# A nanobody against a Clostridium rhodanese domain

The target is a rhodanese domain-containing protein from Clostridium.

Target sequence: MKEITTLKLKKIIETNPNTYIIDVRDKIHYDAGHIKNSINVPLYELEDFSTELPRDKDIYVICKVGNKSSNAVLMLNELGFENCINVRGGMLSYDGITEKTVR

Starting nanobody, numbered sequentially rather than by an antibody scheme: EVQLVESGGGLVQAGGSLRLSCVASGIRYRLFFMAWYRQPPGNERDWVATIKNDGIDYADSVKGRFTVSRDNAKNTLYLQMNSLEPEDTATYYCWDRVREIWGQGTLVTVSS

The two are predicted to dock like this:
């Protein structure tokens, strides 16, 4: 399973703000604070949603601490995704710029 | 094959209103991270508004004048534009963040 640290993810985002990141936390946690331009796909929706995900680029997967997202990467690998990367330490460890969902 | 098609553009007098539509076809899941951008003649594409989940955020230049809405039954994103000004003249594009696709654009011309 491919993994990176939150510090390395922060550097990647600084180079490419459109880095493809899926956040598998529940909507309420995503709305309260998330990486800018990340896409909220709660874990229980991920298998159905996977048909909409790109197959030709790196997909970074994040949750609160890295556990749910590692399970997400393993599931996506079983579905034939080759470039899914778990973010170790999750949002709890991420110290880059975040935003809230504006209501 | 997923496509976004904008419509509703045209010529309008300053102070007038237009409603733009962006119809998504070929999608298998809901629309939930979409944006409107506009490109004034001879300029770069500027962000107008974003809808993600149930939250909507607007550029300062359009707050109070523009309203985004979504009809998931029709897979359609709307931009209601009121109190139009000549500075709003641009080609308007919708963008789907999830699928990373753009529509073809629809031209809005606001005459003084």
């Amino acid at each position: 399973m491919k993994e990176i640290t939150t510090l390395k993810l922060k550097k990647i985002i600084e180079t490419n703000p459109n880095t493809y990141i899926i956040d598998v936390r529940d909507k309420i946690h995503y709305d309260a604070g998330h990486i800018k331009n990340s896409i909220n796909v709660p874990l229980y929706e991920l298998e159905d949603f996977s048909t909409e995900l790109p197959r030709d680029k790196d997909i970074y997967v994040i949750c609160k601490v890295g556990n749910k997202s590692s399970n997400a990467v393993l599931m996506l690998n079983e579905l034939g995704f080759e470039n899914c990367i778990n973010v170790r330490g999750g949002m709890l460890s991420y110290d880059g710029i975040t935003e809230k969902t504006v209501r | 094959e997923v496509q976004l098609v904008e419509s509703g553009g045209g010529l309008v007098q300053a102070g007038g209103s237009l409603r733009l539509s962006c119809v998504a076809s070929g999608i298998r899941y809901r629309l939930f991270f979409m944006a409107w951008y506009r490109q004034p003649p001879g300029n770069e594409r500027d962000w107008v508004a974003t809808i993600k989940n149930d939250g909507i955020d607007y550029a300062d230049s359009v707050k109070g004048r523009f309203t985004v809405s979504r009809d998931n039954a029709k897979n359609t994103l709307y931009l209601q534009m009121n109190s139009l000004e000549p500075e709003d003249t641009a080609t308007y594009y919708c963008w789907d963040r999830v699928r990373e696709i753009w529509g073809q654009g629809t031209l809005v011309t606001v005459s003084s």

All structures and binding effects described here are computed predictions, not measurements.

## CDR1 and the target's helical face

What happens when the starting nanobody receives Y29F, N53P and E100Q?

Result: The combination is predicted to be beneficial, and this candidate becomes the parent. Binder Tyr29 hydrogen-bonded to target Glu45 and Glu52; Phe29 loses those bonds and packs against Glu45, Asp48 and Phe49. In CDR2, Asn53 bonded to target Asp31 and Asn40, whereas Pro53 rests on Thr101 and takes over a backbone hydrogen bond to Val102 from binder Ile56. Nearby, binder Lys52 loses its links to target His34 and Glu99, which Asp54 now contacts. In CDR3, Gln100 gives up Glu100's salt bridge to target Lys57 but adds packing on Pro54. Better packing may outweigh the lost polar contacts, though no single mutation can be credited.

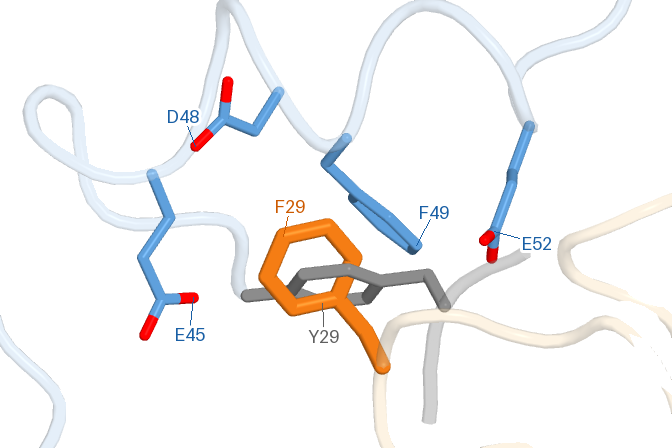
Y29F beside target Glu45, Asp48, Phe49 and Glu52, with the old side chain gray, the new one orange and target residues blue. The close-ups each come from a single predicted structure, whose polar contacts are dashed; only those that persist from model to model count as bonds in the text.

How does this parent respond to G26I, F29M and V98I?

Result: The prediction is strongly deleterious, with no reliable binding pose. Binder Gly26 had no steady contact, but Phe29 and Val98, in CDR3, both packed on target Phe49. A flexible methionine and a larger isoleucine may fit that surface less well.

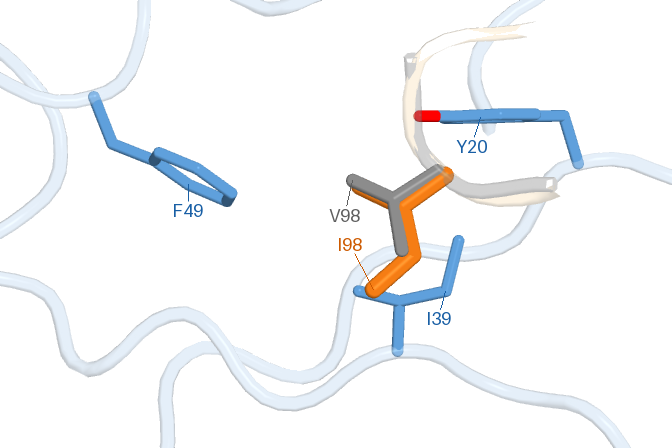
V98I overlaid on the parent's pose, near target Tyr20, Ile39 and Phe49.

What about I27Y with R99V?

Result: This pair is predicted to be highly deleterious, and the model cannot place the nanobody with confidence. Binder Ile27 only grazed target Glu52, while Arg99 formed a salt bridge with it. Valine cannot supply that charge, a plausible cost.

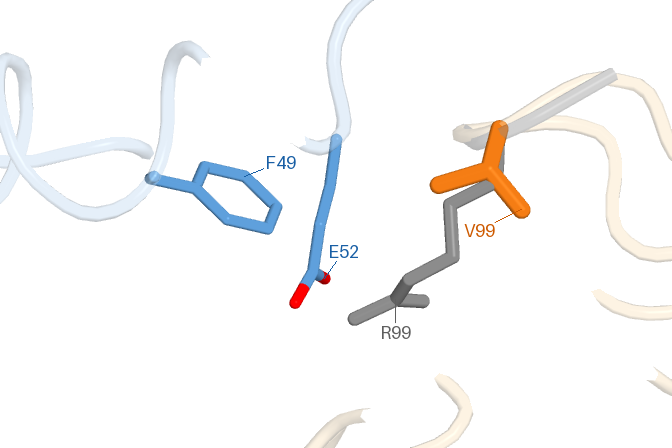
R99V superimposed on the parent's pose, with target Phe49 and Glu52.

Can leucine stand in for phenylalanine, in F29L and F32L?

Result: A strongly deleterious effect is predicted, and no dependable pose emerges. Binder Phe29 lay on the target's helical face, and Phe32 against target Tyr30, Ile39 and Asn40. Leucine is hydrophobic too, but lacks the broad, flat ring these surfaces may need.

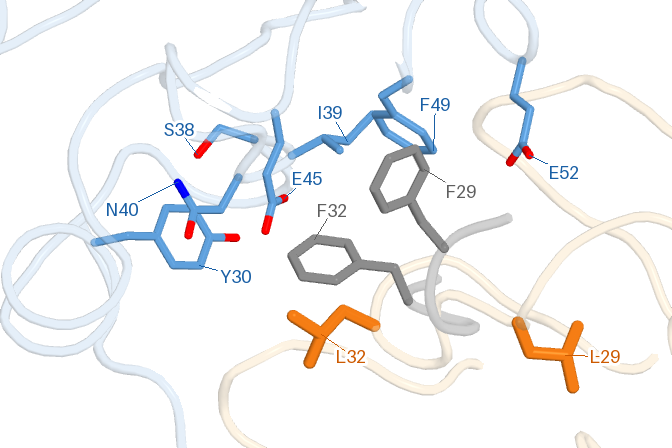
F29L and F32L on the parent's pose, near target Tyr30, Ile39 and Phe49.

And if the same positions receive F29I and F32W?

Result: This candidate is also predicted to be severely deleterious, its placement uncertain. Tryptophan keeps a ring at binder position 32 but may crowd target Ile39, while isoleucine removes the ring that met target Phe49.

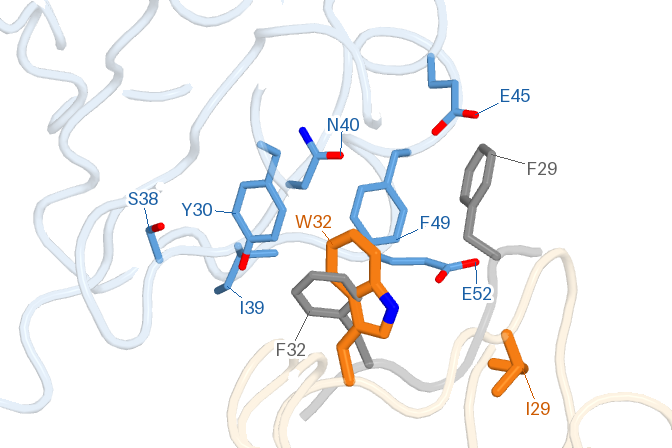
F29I and F32W laid onto the parent's pose, beside target Tyr30, Ile39 and Phe49.

## The CDR2 turn and the hydrophobic patch

What do F29K, P53L and D54S do together?

Result: They are predicted to be strongly deleterious, leaving no trustworthy pose. Lysine might seem suited to target Glu45 and Asp48, but it sacrifices binder Phe29's aromatic packing. In CDR2, leucine relaxes proline's backbone constraint, and serine may be too short to replace Asp54's bond to target His34.

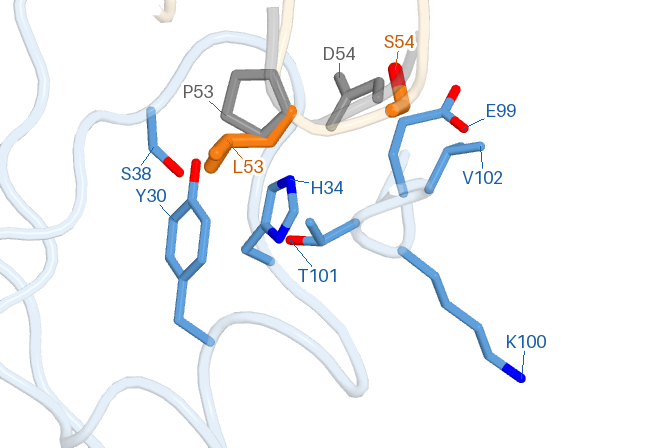
P53L and D54S overlaid on the parent's pose, near target His34, Glu99, Thr101 and Val102.

Is there room for F33Y, G55P and V98L?

Result: The computed effect is highly deleterious, and the docking is unreliable. Binder Phe33 and Val98 both packed on target Ile39, so enlarging them could crowd it. Gly55 only brushed target Val102, but proline there could distort the CDR2 turn.

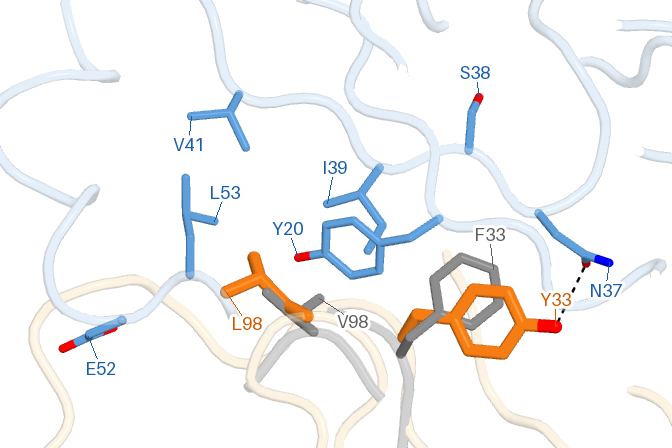
F33Y and V98L with target Tyr20, Asn37 and Ile39.

How do I27V, V98F and Q100S fare?

Result: They are predicted to be severely deleterious, with no confident placement. Binder Val98 combined hydrophobic packing with a backbone hydrogen bond to target Tyr20, which a bulky ring might pull apart. Serine also has less reach than Gln100 toward target Pro54 and Lys57. Ile27 had little contact to lose.

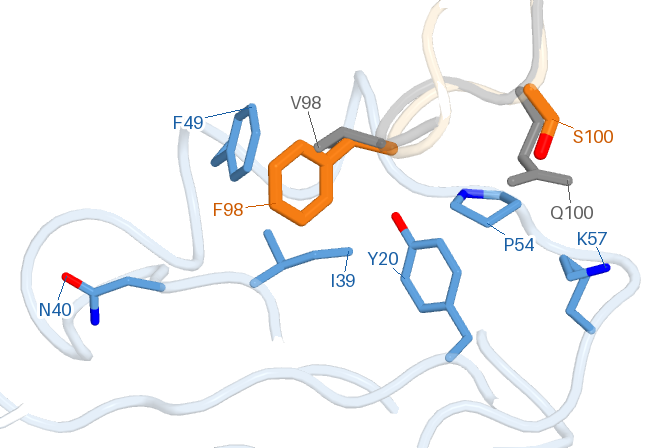
V98F and Q100S on the parent's pose, near target Tyr20, Ile39, Phe49, Pro54 and Lys57.

## The target's loops and their aromatic neighbors

What follows from P53L with R97E?

Result: The model predicts a strongly deleterious change and finds no convincing pose. Binder Arg97, in CDR3, hydrogen-bonded to the backbone of target Asn18, Thr19 and Asn37. Arginine can donate to several carbonyl oxygens at once, which glutamate cannot do. Losing Pro53's fit against target Thr101 may add to the cost.

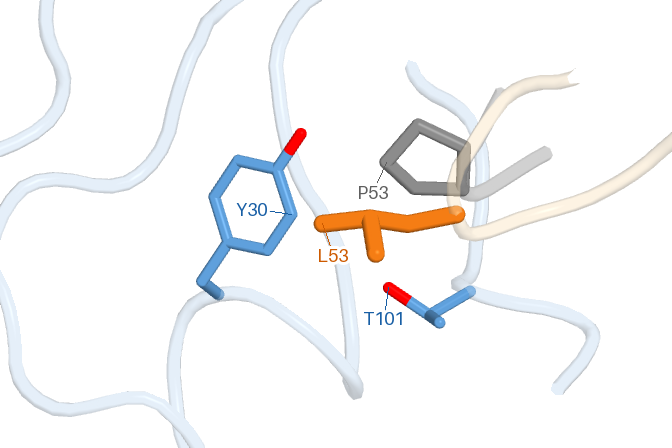
P53L superimposed on the parent's pose, beside target Tyr30 and Thr101.

What of F32L, D54Q and R97Y?

Result: These are predicted to be highly deleterious, and the pose is unresolved. Tyrosine's lone hydroxyl is unlikely to reproduce binder Arg97's bonds to the target backbone. The candidate also loses a ring against target Ile39 and alters the side chain bonded to target His34.

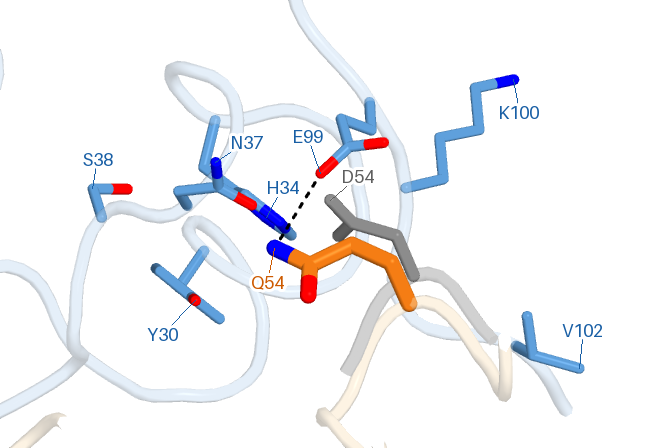
D54Q near target His34, Asn37 and Glu99.

Does pairing F29L with F33W change the picture?

Result: Again the prediction is strongly deleterious, without a reliable pose. Binder Phe33 sat against target Asn37 and Ile39, where tryptophan may be too large. Leucine at position 29 appeared in an earlier unfavorable candidate, however, so either mutation could be responsible.

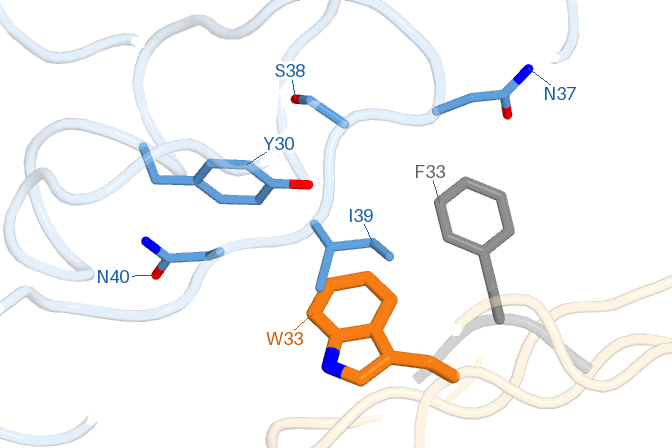
F33W beside target Asn37, Ser38 and Ile39.

What happens with F29Y, P53G and R97E?

Result: A severely deleterious outcome is predicted, with no settled binding position. Tyr29 was workable in the starting nanobody, so suspicion falls more on the others: glycine may loosen the turn beside target Val102, and glutamate cannot donate Arg97's hydrogen bonds.

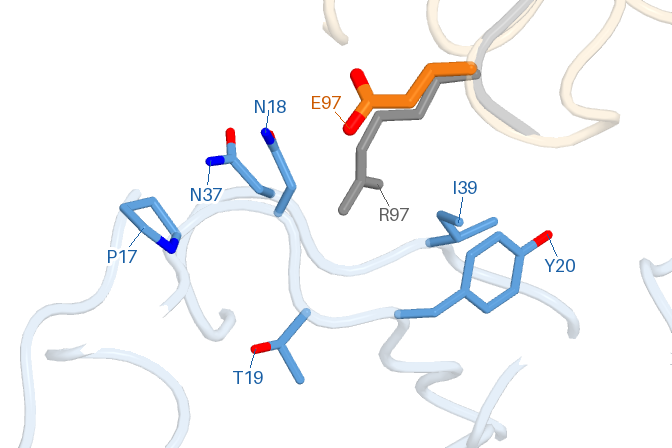
R97E laid onto the parent's pose, near target Asn18, Thr19 and Asn37.

Can the small polar replacements P53S and R97N serve?

Result: They are predicted to be strongly deleterious, and the complex is poorly defined. Asparagine can donate hydrogen bonds but probably lacks binder Arg97's reach to the target backbone. Serine lacks the ring that Pro53 laid on target Thr101.

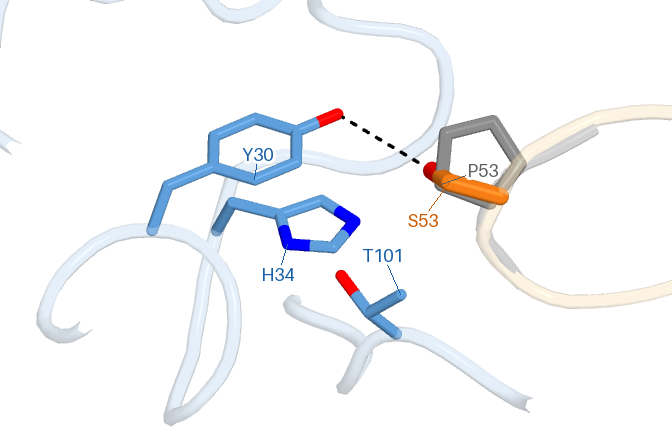
P53S with target Tyr30, His34 and Thr101.

## CDR1 beside the acidic residues

What is the effect of R28K and R30D?

Result: This pair is predicted to be beneficial, and the candidate becomes the new parent. Binder Lys28 keeps Arg28's backbone hydrogen bond to target Glu52. Arg30, which formed a salt bridge with target Glu45 in the starting design, had only a glancing contact by this stage, and Asp30 makes no steady one.

The gains appear elsewhere. Binder Phe32 trades target Asn40 for Phe49, Arg97 packs on target Asn18, and Lys52 no longer sits close to the like-charged target Lys36. The mutations may let the nanobody settle more comfortably, but their own contacts do not explain the gain.

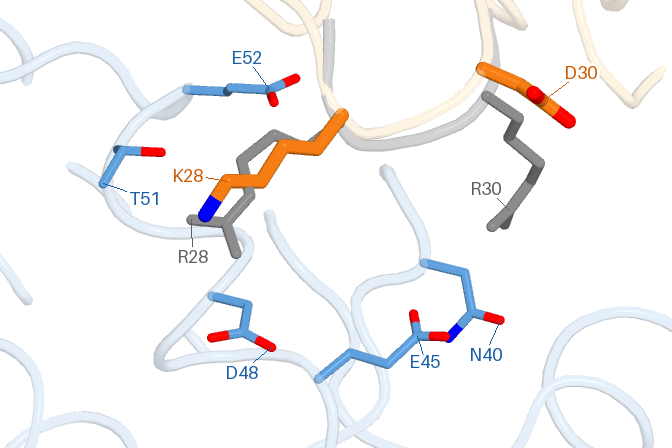
R28K and R30D near target Asn40, Glu45 and Glu52.

How does the new parent take K28Y, F29H and G55D?

Result: The set is predicted to be highly deleterious, and no credible pose is found. Histidine keeps a ring at binder position 29, but a smaller, more polar one to set against target Phe49. Tyr28 removes a positive charge near target Glu52, and Asp55 may strain the CDR2 turn.

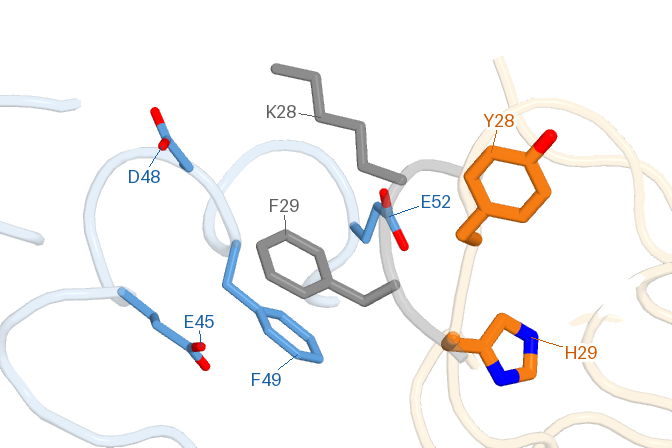
K28Y and F29H overlaid on the parent's pose, with target Glu45, Asp48, Phe49 and Glu52.

What about K28H, P53V and D54S?

Result: The computed outcome is strongly deleterious, with the placement in doubt. Serine removes binder Asp54's like-charge approach to target Glu99, but may forfeit its bond to His34. Val53 and His28 could also disturb the backbone bonds to target Val102 and Glu52, respectively.

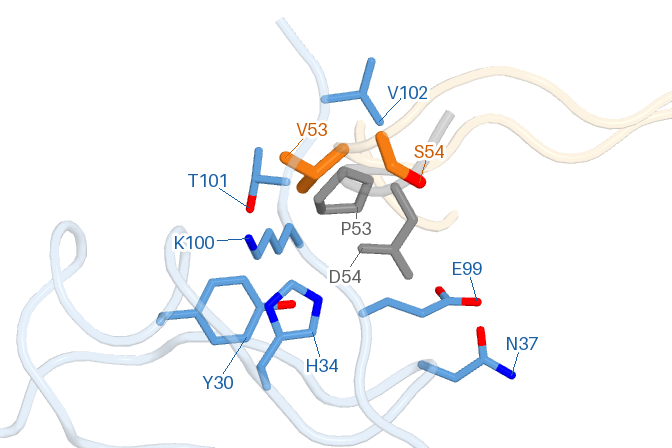
P53V and D54S on the parent's pose, near target His34, Glu99 and Val102.

What do two threonines, F29T and K52T, bring?

Result: They are predicted to be severely deleterious, although a pose is retained. Binder Thr29 still touches target Phe49 but loses Asp48. Thr52 scarcely reaches target Asn37, to which Lys52 hydrogen-bonded. Binder Phe32 also leaves target Ile39 and Phe49, while Phe33 picks up Ser38 and Ile39. Shorter side chains seem to shift the hydrophobic packing beyond the mutated sites.

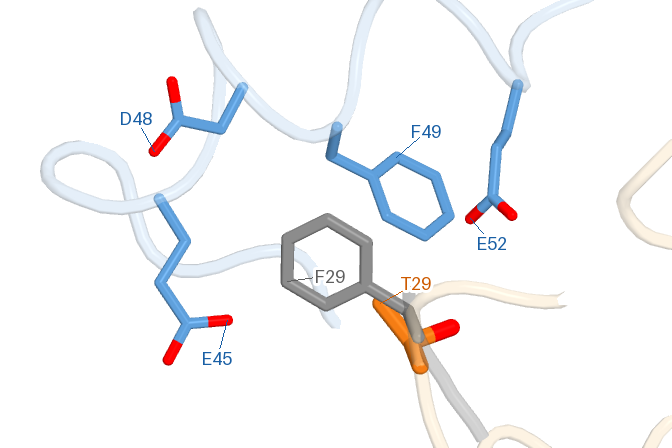
F29T beside target Glu45, Asp48, Phe49 and Glu52.

## CDR3 and its polar partners

How does CDR3 respond to R97E and Q100E?

Result: A strongly deleterious effect is predicted, with no dependable pose. Binder Gln100 hydrogen-bonded to target Lys57, and Glu100 formed a salt bridge there in the starting design. The likelier problem is therefore losing Arg97's contacts with target Asn18 and Thr19, though that mutation is not tested alone.

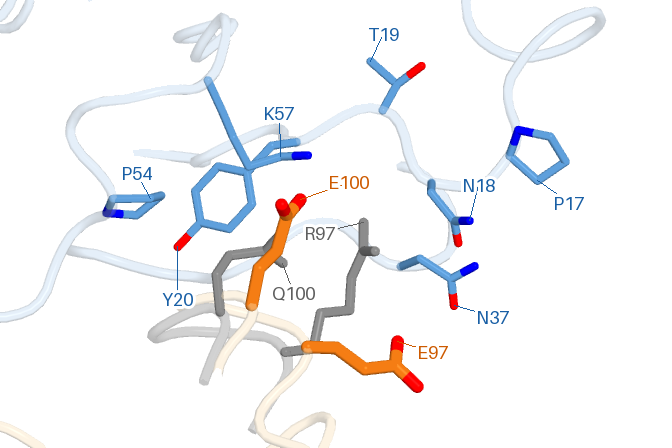
R97E and Q100E superimposed on the parent's pose, near target Asn18, Thr19, Tyr20 and Lys57.

What comes of K28N, P53L and R97Y?

Result: This candidate is predicted to be highly deleterious, though it keeps a pose. Binder Asn28 adds hydrogen bonds to target Thr51 and Glu52, and Lys52 gains a salt bridge to target Glu99. But Leu53 loses the backbone bond to target Val102, Asp54 leaves target His34 and Glu99 for Thr101, and Tyr97 merely skims target Tyr20 and Ile39. The new polar contacts apparently cannot repay the lost anchors.

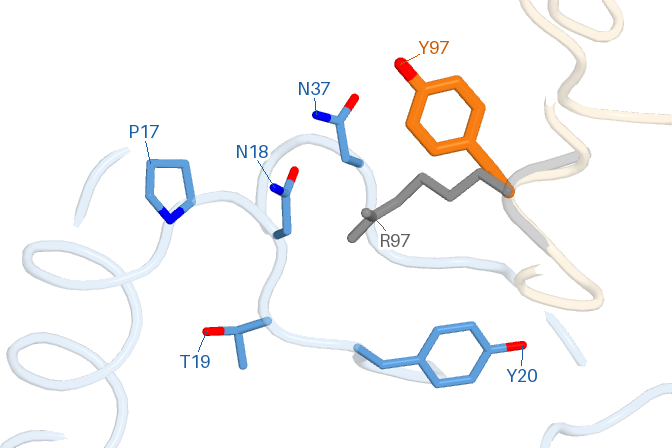
R97Y with target Asn18, Thr19, Tyr20 and Asn37.

## The whole interface

The best design carries R28K, Y29F, R30D, N53P and E100Q. It is predicted to bind far better than the starting nanobody, with moderate confidence in the modelled interface.

Final sequence: EVQLVESGGGLVQAGGSLRLSCVASGIKFDLFFMAWYRQPPGNERDWVATIKPDGIDYADSVKGRFTVSRDNAKNTLYLQMNSLEPEDTATYYCWDRVRQIWGQGTLVTVSS

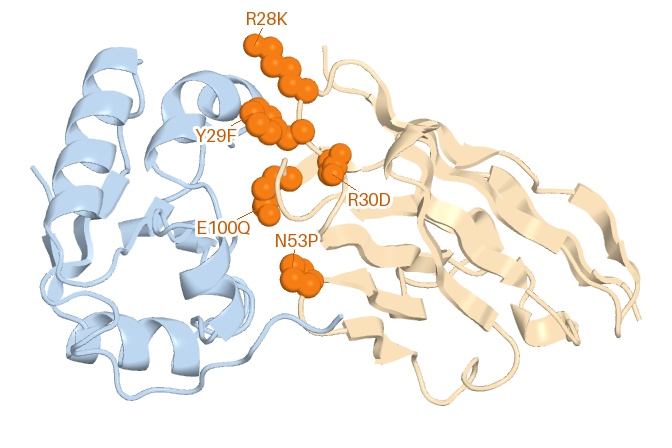
The final complex, with the target pale blue, the binder pale orange and the side chains that differ from the start as orange spheres.

What does this target want from a binder? Because mutations always came in groups, each preference is an inference. The predictions favor a closely fitted hydrophobic center: binder Phe29, Phe32 and the compact Val98 against target Phe49, with the latter two also on Ile39, and Phe33 against Asn37.

Around that center, they favor a long hydrogen-bond donor, Arg97, for the backbone of target Thr19, and a rigid Pro53 to hold CDR2 against target Val102. Binder Lys52 and Asp54 supply hydrogen bonds to target Asn37 and His34, Lys28 and Arg99 engage target Glu52, and Gln100 meets target Lys57. Position 30 appears to need no direct contact.

The predictions argue against shrinking or enlarging the central phenylalanines, adding bulk at position 98, replacing Pro53 or Arg97, and trading established packing and backbone bonds for extra polar contacts at the rim.